# A nanobody interface with the ribonuclease P protein component

## The starting interface

The starting design is a 125-residue nanobody modelled against the ribonuclease P protein component from candidate-phyla bacteria.

Target sequence: MLAKENRLKKKNDFARVMASGGMAGGPWLVLRFVKNQLEVSRAGFVCSKKTAKRAVDRNRIKRQLRESMRRVWLEMATGYDLVLIVRTPLMGQPFDEIQAALEKLLKKARLLKNNN

Starting design: QVQLVESGGGSVQAGGSLRLSCAASGNTDIIDIMGWFRQGPGKEREGVASILADNGTTYYTDSVKGRFTISQDNAKNTIYLQMNSLKPEDTAMYFCAGFDMGGLDDDDSEYDIYWGRGTQVTVSS

Structure prediction before any mutation:
Amino acid sequence: MLAKENRLKKKNDFARVMASGGMAGGPWLVLRFVKNQLEVSRAGFVCSKKTAKRAVDRNRIKRQLRESMRRVWLEMATGYDLVLIVRTPLMGQPFDEIQAALEKLLKKARLLKNNN
Amino acid sequence: QVQLVESGGGSVQAGGSLRLSCAASGNTDIIDIMGWFRQGPGKEREGVASILADNGTTYYTDSVKGRFTISQDNAKNTIYLQMNSLKPEDTAMYFCAGFDMGGLDDDDSEYDIYWGRGTQVTVSS
């Protein structure tokens, strides 16, 4: 799980990220991001009721995304607030496919330290 | 259960102004954040401005600060985007969005996103 200081939870922070111009999209996920004034990056995860009706399914995918993000965390640029939004095709996919989709999206957004 | 309808788009010369409206209907009490997004030709949809429904705190993307103002009229369940000093690069389809952030615990926050159909803004040189 992501450390407490690396979680984006507050309404004000979400509102700020959602107003940003930074975005990367894929078939399974949408990433929105903006520079913050901190020394660390923070991530929030969104799975709407339209995407998955059952709360258990929404919570499961968010846990899988938090773990995927934890595994790539040291390779990420610092000083960004991120919101990851789940799209329907992601639901029910194997964990390695979810992790690969996340890593591809972070590379597309140029948020990896070694972003070749 | 929430419906968003944008209006006020159109064509304007550079330096001009437009005011967009987004009327919300249905179960609007669940909406915590309202915002404006835009999508230009060949570009991905980007954020423009947001406003917290309960206290009116606002945020803007850098390229519009000082030119655009988001506001709300709670009596009409409507938000606005006042766009001044318009530039050709502001040309885009503008979308209204509403966010229901749900009140679960820290690990299980539930969000819903509602989108309008968009209204076109075209700024000519």
């Amino acid at each position: 799980m992501l450390a407490k200081e690396n979680r984006l939870k507050k309404k004000n922070d979400f509102a700020r990220v959602m107003a940003s111009g930074g975005m990367a999209g894929g078939p399974w996920l949408v990433l929105r991001f903006v520079k913050n004034q901190l020394e660390v990056s923070r991530a929030g995860f969104v799975c709407s009721k339209k995407t998955a009706k059952r709360a258990v399914d929404r919570n499961r995918i968010k846990r899988q995304l938090r773990e995927s993000m934890r595994r790539v965390w040291l390779e990420m640029a610092t000083g960004y607030d991120l919101v990851l939004i789940v799209r329907t095709p992601l639901m029910g996919q194997p964990f390695d496919e979810i992790q690969a989709a996340l890593e591809k999206l972070l590379k597309k957004a140029r948020l990896l330290k070694n972003n070749n | 259960q929430v419906q968003l309808v944008e209006s006020g788009g159109g064509s304007v010369q550079a330096g001009g102004s437009l005011r967009l409206s987004c009327a919300a209907s249905g179960n609007t009490d669940i909406i915590d954040i309202m915002g404006w997004f835009r999508q230009g030709p060949g570009k991905e949809r980007e954020g423009v401005a947001s406003i917290l429904a309960d206290n009116g705190t606002t945020y803007y993307t850098d390229s519009v600060k000082g030119r655009f103002t988001i506001s709300q009229d709670n009596a009409k369940n409507t938000i606005y985007l006042q766009m001044n000093s318009l530039k050709p690069e502001d040309t885009a389809m503008y979308f209204c969005a509403g966010f229901d952030m749900g009140g679960l615990d820290d690990d299980d926050s539930e969000y819903d996103i509602y989108w309008g159909r968009g209204t076109q803004v075209t700024v000519s040189s």

Structures and outcomes alike come from computation, and no affinity is measured. Numbering is sequential along each chain, without an antibody scheme.

The binder's D32, I33, S50, L52, Y59, F99 and M101 gather around a target helix bearing K11, N12, F14, A15, R16 and M18. Further along CDR3, D107 and E110 form salt bridges with target R7 and R58, while Y111, D112 and I113 lie along target V46 to K49. Each step modifies the reference, meaning the best design so far, and is compared with it.

## CDR3 and the helix-facing side of CDR2

Step 1 is D112T. The original aspartate rests against target S48 and K49 and hydrogen-bonds to the K49 backbone. The direction of predicted binding is sharply downward, and the reference stands. Threonine only grazes K49, and the binder's I113 loses target I85. The aspartate probably helps fasten this end of CDR3 to the basic target loop.

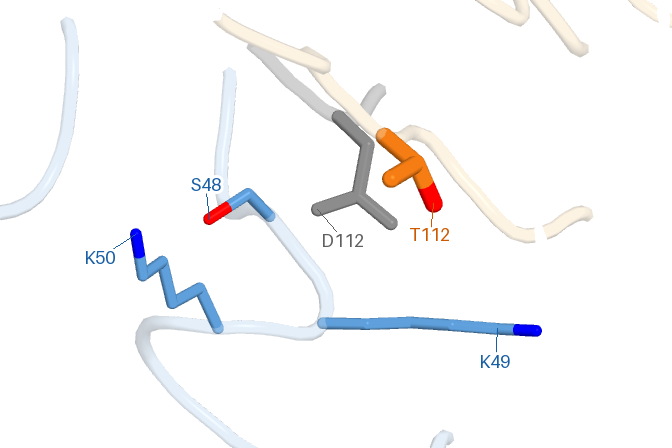
D112T beside target S48, K49 and K50, with the old side chain gray, the new one orange and target residues blue. Dashes in these pictures mark polar contacts in a single prediction; the discussion ignores those that don't recur across predictions.

Step 2 is Y59L/S109Q. Y59 lies across target N12, A15 and R16, and the S109 backbone hydrogen-bonds to target K62. If this pair is introduced, binding is expected to weaken greatly, so it is dropped. The variant has no reliable modelled placement. Losing the broad tyrosine ring may matter, but neither replacement is isolated.

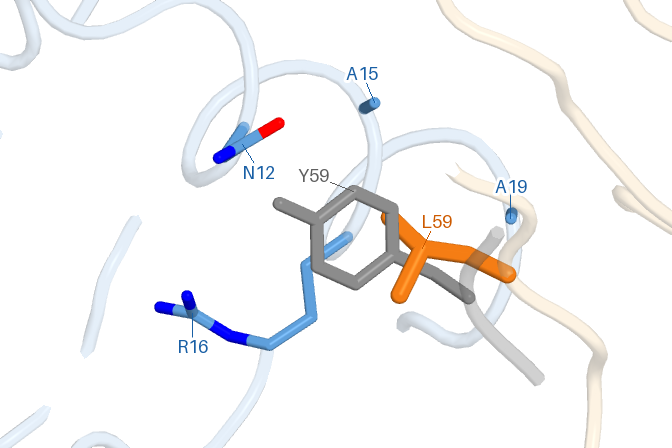
Y59L near target N12, A15, R16 and A19.

Step 3 is M101T/D108N/E110T/D112G. M101 contacts target K11 and F14, D108 brushes target N59, K62 and R66, E110 pairs with target R58, and D112 holds target S48 and K49. The set leaves the nanobody a much weaker predicted binder and is discarded. The new residues make faint contact at most. Shorter side chains and the removal of three negative charges plausibly suit this basic surface poorly.

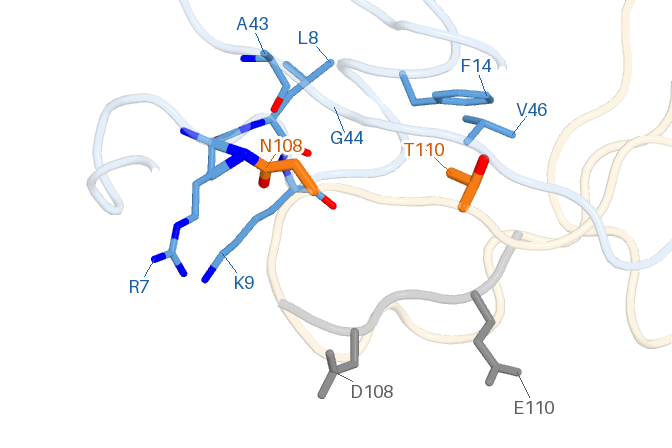
E110T and D108N with target R7, K9, F14 and V46, the old binder overlaid on the new pose.

Step 4 is E110M, replacing the glutamate paired with target R58. The prediction flags it as probably tighter than the reference, and it is carried forward. Methionine settles among target F45, V46, C47, I61 and K62. Elsewhere, the binder's D54 gains a salt bridge to target K11, and Y59 and D106 gain hydrogen bonds, although some CDR3 contacts lapse. Filling this largely nonpolar pocket appears to be worth more than the charge pair.

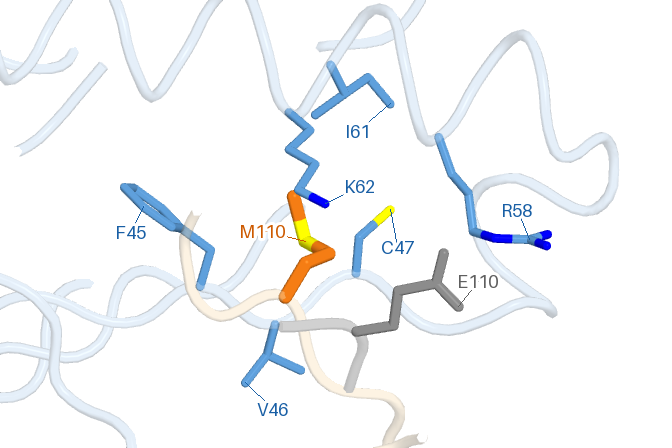
E110M with target F45, C47, R58, I61 and K62, the old binder overlaid on the new pose.

Step 5 is L52I/Y59D/D105E/D112T. L52 touches target K11 and N12, Y59 covers target N12, A15 and R16, D105 skims target K9 and K62, and D112 holds target S48 and K49. What the combination does is reduce predicted binding severely, and it is rejected. No dependable pose emerges. D112T is already costly alone, and Y59D may add to the damage by uncovering the helix.

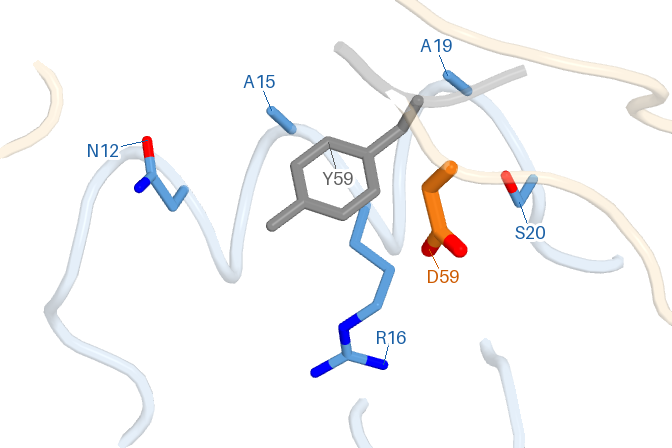
Y59D near target N12, A15, R16 and A19.

Step 6 is M110G, removing the side chain that meets target F45, V46, C47, I61 and K62. This variant is computed to be a far weaker binder than the reference, so methionine stays. Glycine scarcely reaches K62, and the bonds gained by the binder's D54, Y59 and D106 in step 4 disappear. An empty pocket and a more flexible loop are likely causes.

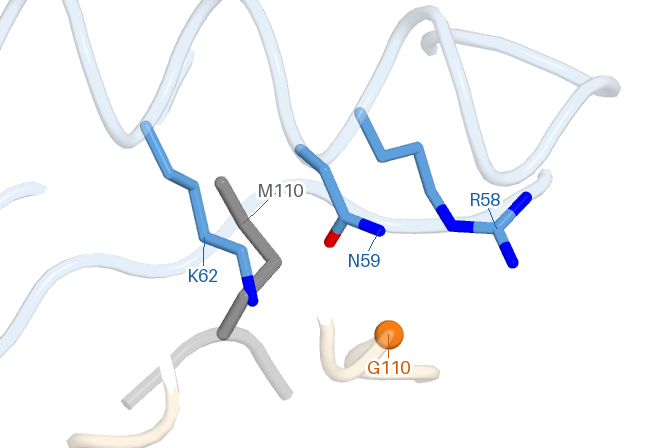
M110G with target R58, N59 and K62, the old binder overlaid on the new pose.

## Around the target strand at F45

Step 7 is L104E/S109D. L104 has no lasting target contact, while S109 shares a backbone hydrogen bond with target F45. Predicted binding moves upward, and both replacements enter the reference. D109 keeps that bond, presses against F45 and forms a salt bridge with target R66. The binder's D108 also gains a backbone hydrogen bond to target K9. The contacts point to D109, although E104, still unengaged, could contribute through long-range attraction to the basic target.

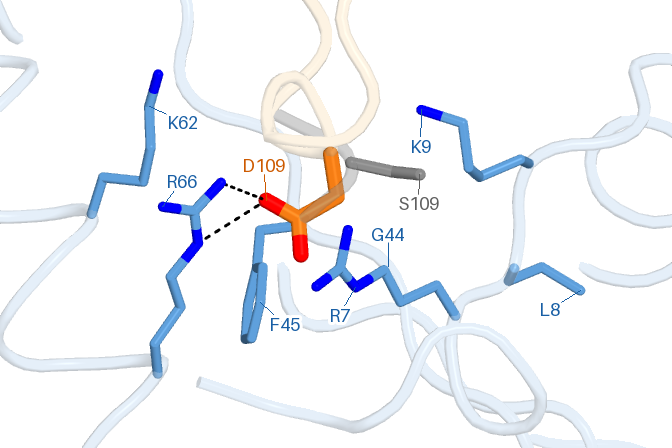
S109D with target R7, K9, F45, K62 and R66.

Step 8 is S50M/D109V. S50 hydrogen-bonds to the backbone of target A15, and D109 engages target F45 and R66. With these replacements, binding is expected to stay about the same, and neither is kept. M50 spreads over target A15, M18 and A19. V109 retains the backbone bond and contacts target R7, G44 and F45. Added packing may offset the lost polar interactions, which suggests that this salt bridge is replaceable.

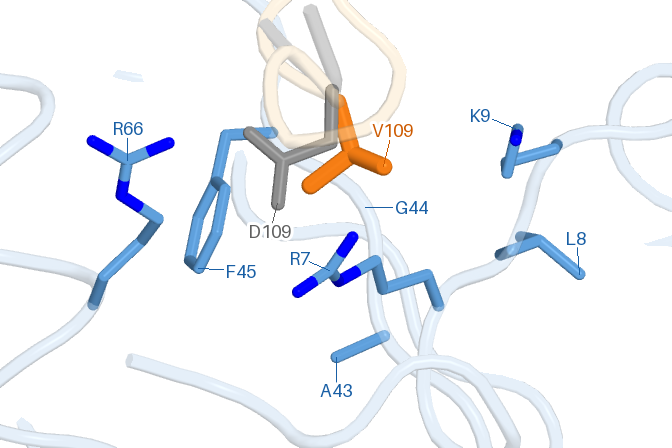
D109V with target R7, G44, F45 and R66.

## The target helix from K11 to A19

Step 9 is L52I/D105E. L52 sits against target K11 and N12, and the D105 backbone now hydrogen-bonds to target K9. The pair leaves an about equally good predicted binder, so the reference is unchanged. I52 keeps the helix contacts and adds target A15, while E105 disengages. Their tolerance here suggests that Y59D and D112T account for step 5, though the background differs.

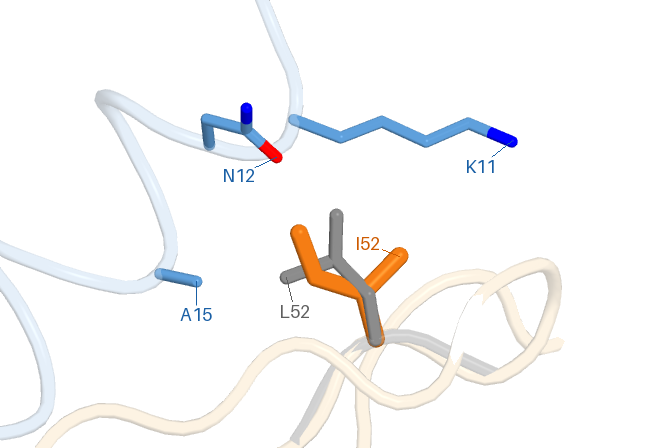
L52I beside target K11, N12 and A15.

Step 10 is I33V/L52V/A53I/I113V. I33 touches target K11, F14 and A15, L52 touches target K11 and N12, A53 has no stable partner, and I113 meets target V46 and S48. The set is flagged as probably tighter in the prediction and becomes the reference. The valines retain nearly all those contacts, and I53 stays off the target. The binder's N55 gains a hydrogen bond to target N12, T57 rests on that same residue, and F99 reaches target V46, while CDR3 gives up some backbone hydrogen bonds. Smaller side chains may let CDR2 approach the helix, but no single replacement can be credited.

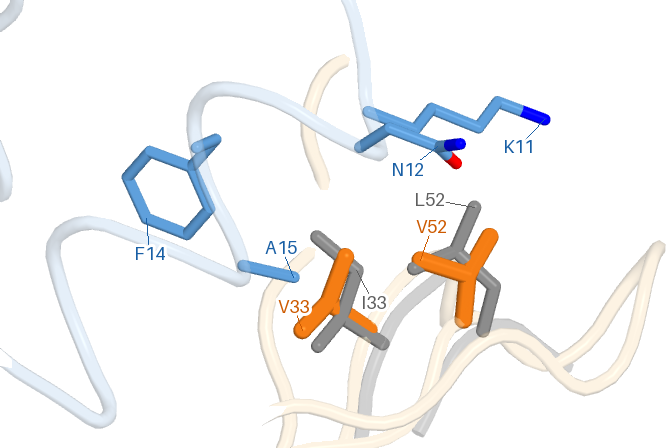
I33V and L52V beside target K11, N12, F14 and A15.

Step 11 is S50L, replacing the serine bonded to the backbone of target A15. Its effect is to leave modelled binding essentially as it was, and serine is retained. Leucine contacts target M18 and A19 instead, and the binder's V33 loses target F14. As with methionine here, nonpolar contact seems to compensate for the hydrogen bond.

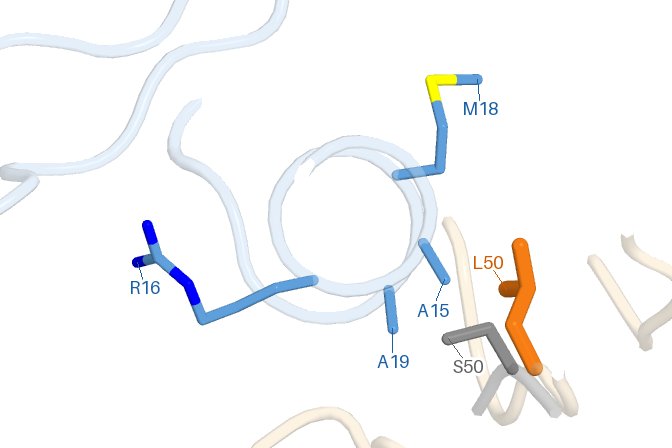
S50L beside target A15, R16, M18 and A19.

Step 12 is V52M, at the valine lying against target K11 and N12. The variant is predicted to bind much more weakly than the reference and is set aside. Methionine touches the same residues, but the binder's N55 and T57 both lose N12, and M110 loses target R58. The longer, unbranched side chain may hold neighboring CDR2 residues away from the helix.

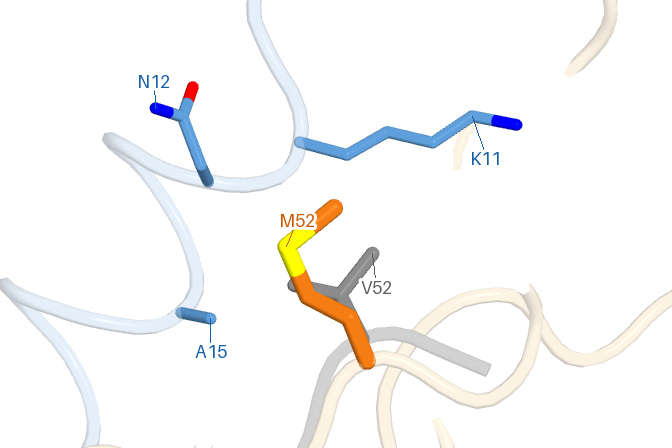
V52M beside target K11, N12 and A15.

## The target's I61 pocket and N12 surface

Step 13 is M110F. The methionine now lies among target F45, C47, R58, I61 and K62. If phenylalanine takes its place, binding is expected to remain about the same, and the reference keeps methionine. The ring contacts the same residues, with small gains and losses nearby in CDR3. The pocket apparently accepts either bulky hydrophobic side chain.

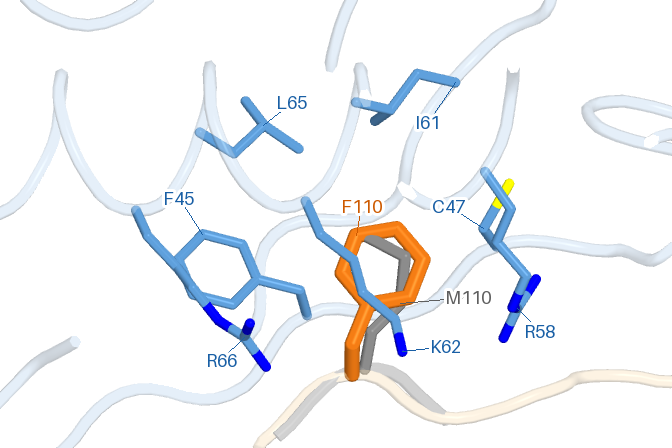
M110F with target F45, C47, R58, I61 and K62.

Step 14 is V52Y, again replacing the valine against target K11 and N12. It leaves a far weaker predicted binder and is not adopted. The pose is too uncertain to yield contacts. Together with V52M, the result suggests that this site accommodates compact, branched side chains more readily than long or aromatic ones.

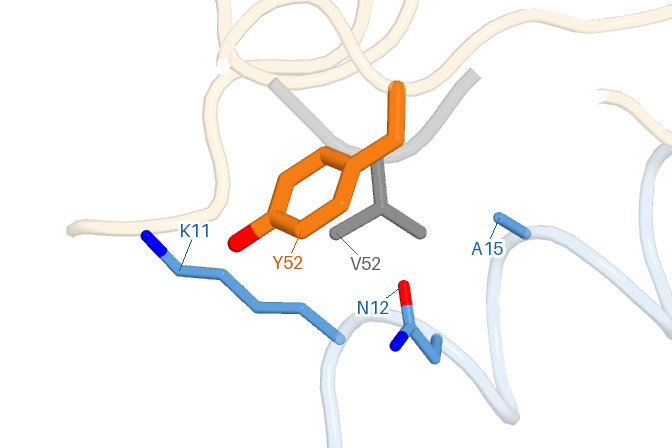
V52Y near target K11, N12 and A15.

## The flanks of CDR3

Step 15 is Y114G, removing a tyrosine that only brushes target K49. The prediction marks it as probably looser than the reference, so tyrosine stays. Glycine makes no persistent contact, the binder's F99 loses target V46, and D108 loses its packing and salt bridge with target K62. These indirect losses suggest that Y114 supports the shape of CDR3.

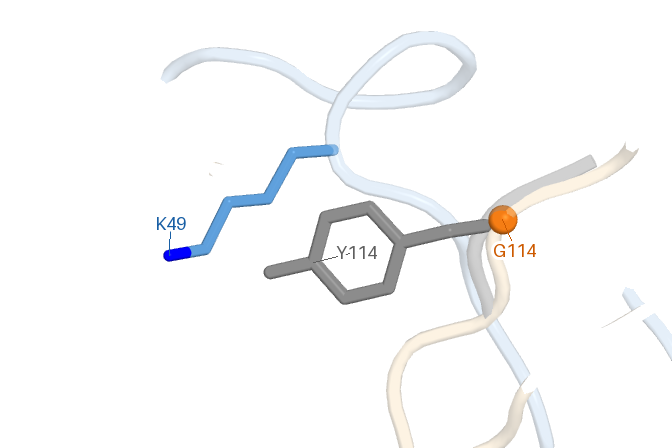
Y114G near target K49.

Step 16 is F99I/G103D/D112M/V113Q. F99 covers target F14, M18 and V46, G103 has no regular contact, D112 now forms salt bridges with target K49 and R58, and V113 touches target V46 and S48. What these replacements do is cut computed binding sharply, and none is kept. I99 retains only F14, and D103 remains unengaged. M112 lies along target C47 to K49 and R58, while Q113 keeps V46 and pairs with the C47 backbone. The lost ring and salt bridges probably outweigh the new contacts, though their shares cannot be separated.

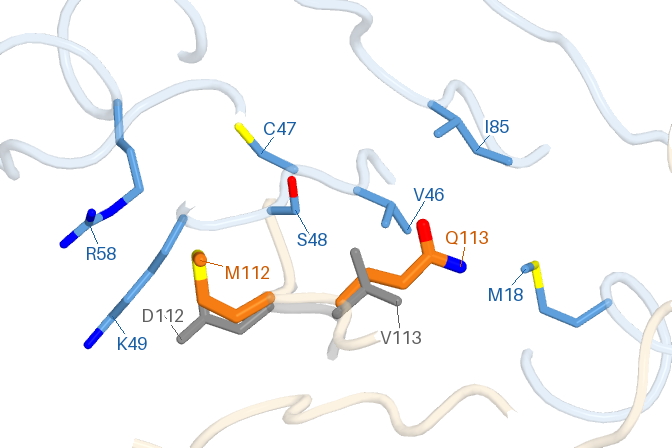
D112M and V113Q with target V46, C47, S48, K49 and R58.

Step 17 is G103Y, at a glycine without a stable target partner. The variant shows no real difference from the reference in predicted binding and is not carried forward. Tyrosine only skims target K9, and the binder's D108 loses its packing against target K62. The position probably faces mostly toward solvent, leaving room for a ring.

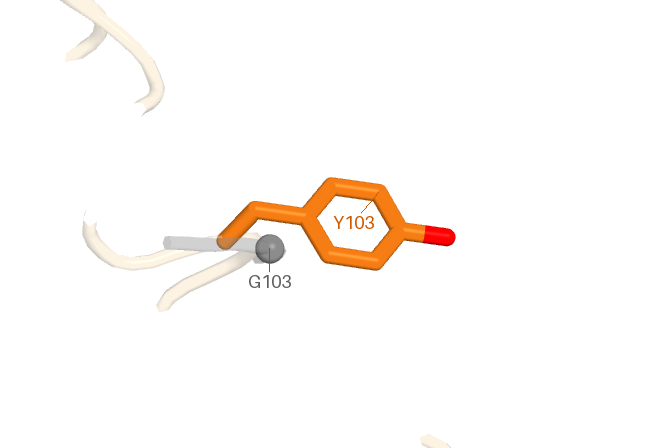
G103Y, with no target residue close enough to be drawn.

## The whole interface

The best design is the reference from step 10, carrying I33V/L52V/A53I/L104E/S109D/E110M/I113V. It is predicted to bind far better than the starting design, and its interface is modelled with confidence.

Final design: QVQLVESGGGSVQAGGSLRLSCAASGNTDIIDVMGWFRQGPGKEREGVASIVIDNGTTYYTDSVKGRFTISQDNAKNTIYLQMNSLKPEDTAMYFCAGFDMGGEDDDDDMYDVYWGRGTQVTVSS

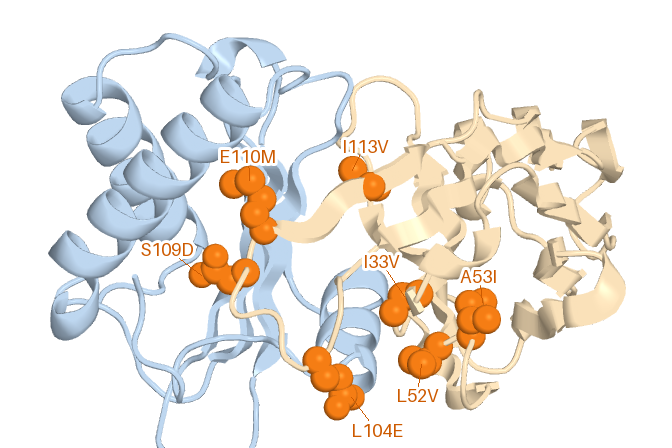
The final complex, with the target pale blue, the binder pale orange and side chains that differ from the start as orange spheres.

The predictions favor a bulky hydrophobic residue, methionine or phenylalanine, at binder position 110, in the pocket formed by target F45, C47, R58, I61 and K62. On either side, the backbones of binder residues 109 and 111 pair with the target strand. Aspartates at 107, 108, 109 and 112 meet target R7, K62, R66, K49 and R58. D112 has the clearest support, whereas valine is tolerated at 109 alongside S50M.

Against the target helix, the favored binder has a compact, branched residue at 52, with valine accompanying the N55 and T57 contacts to target N12. It retains aromatic Y59 and F99, although the evidence for both comes from combined replacements. Positions 50 and 103 appear permissive. The predictions argue against methionine or tyrosine at 52, glycine at 110 or 114, and giving up the aspartate at 112.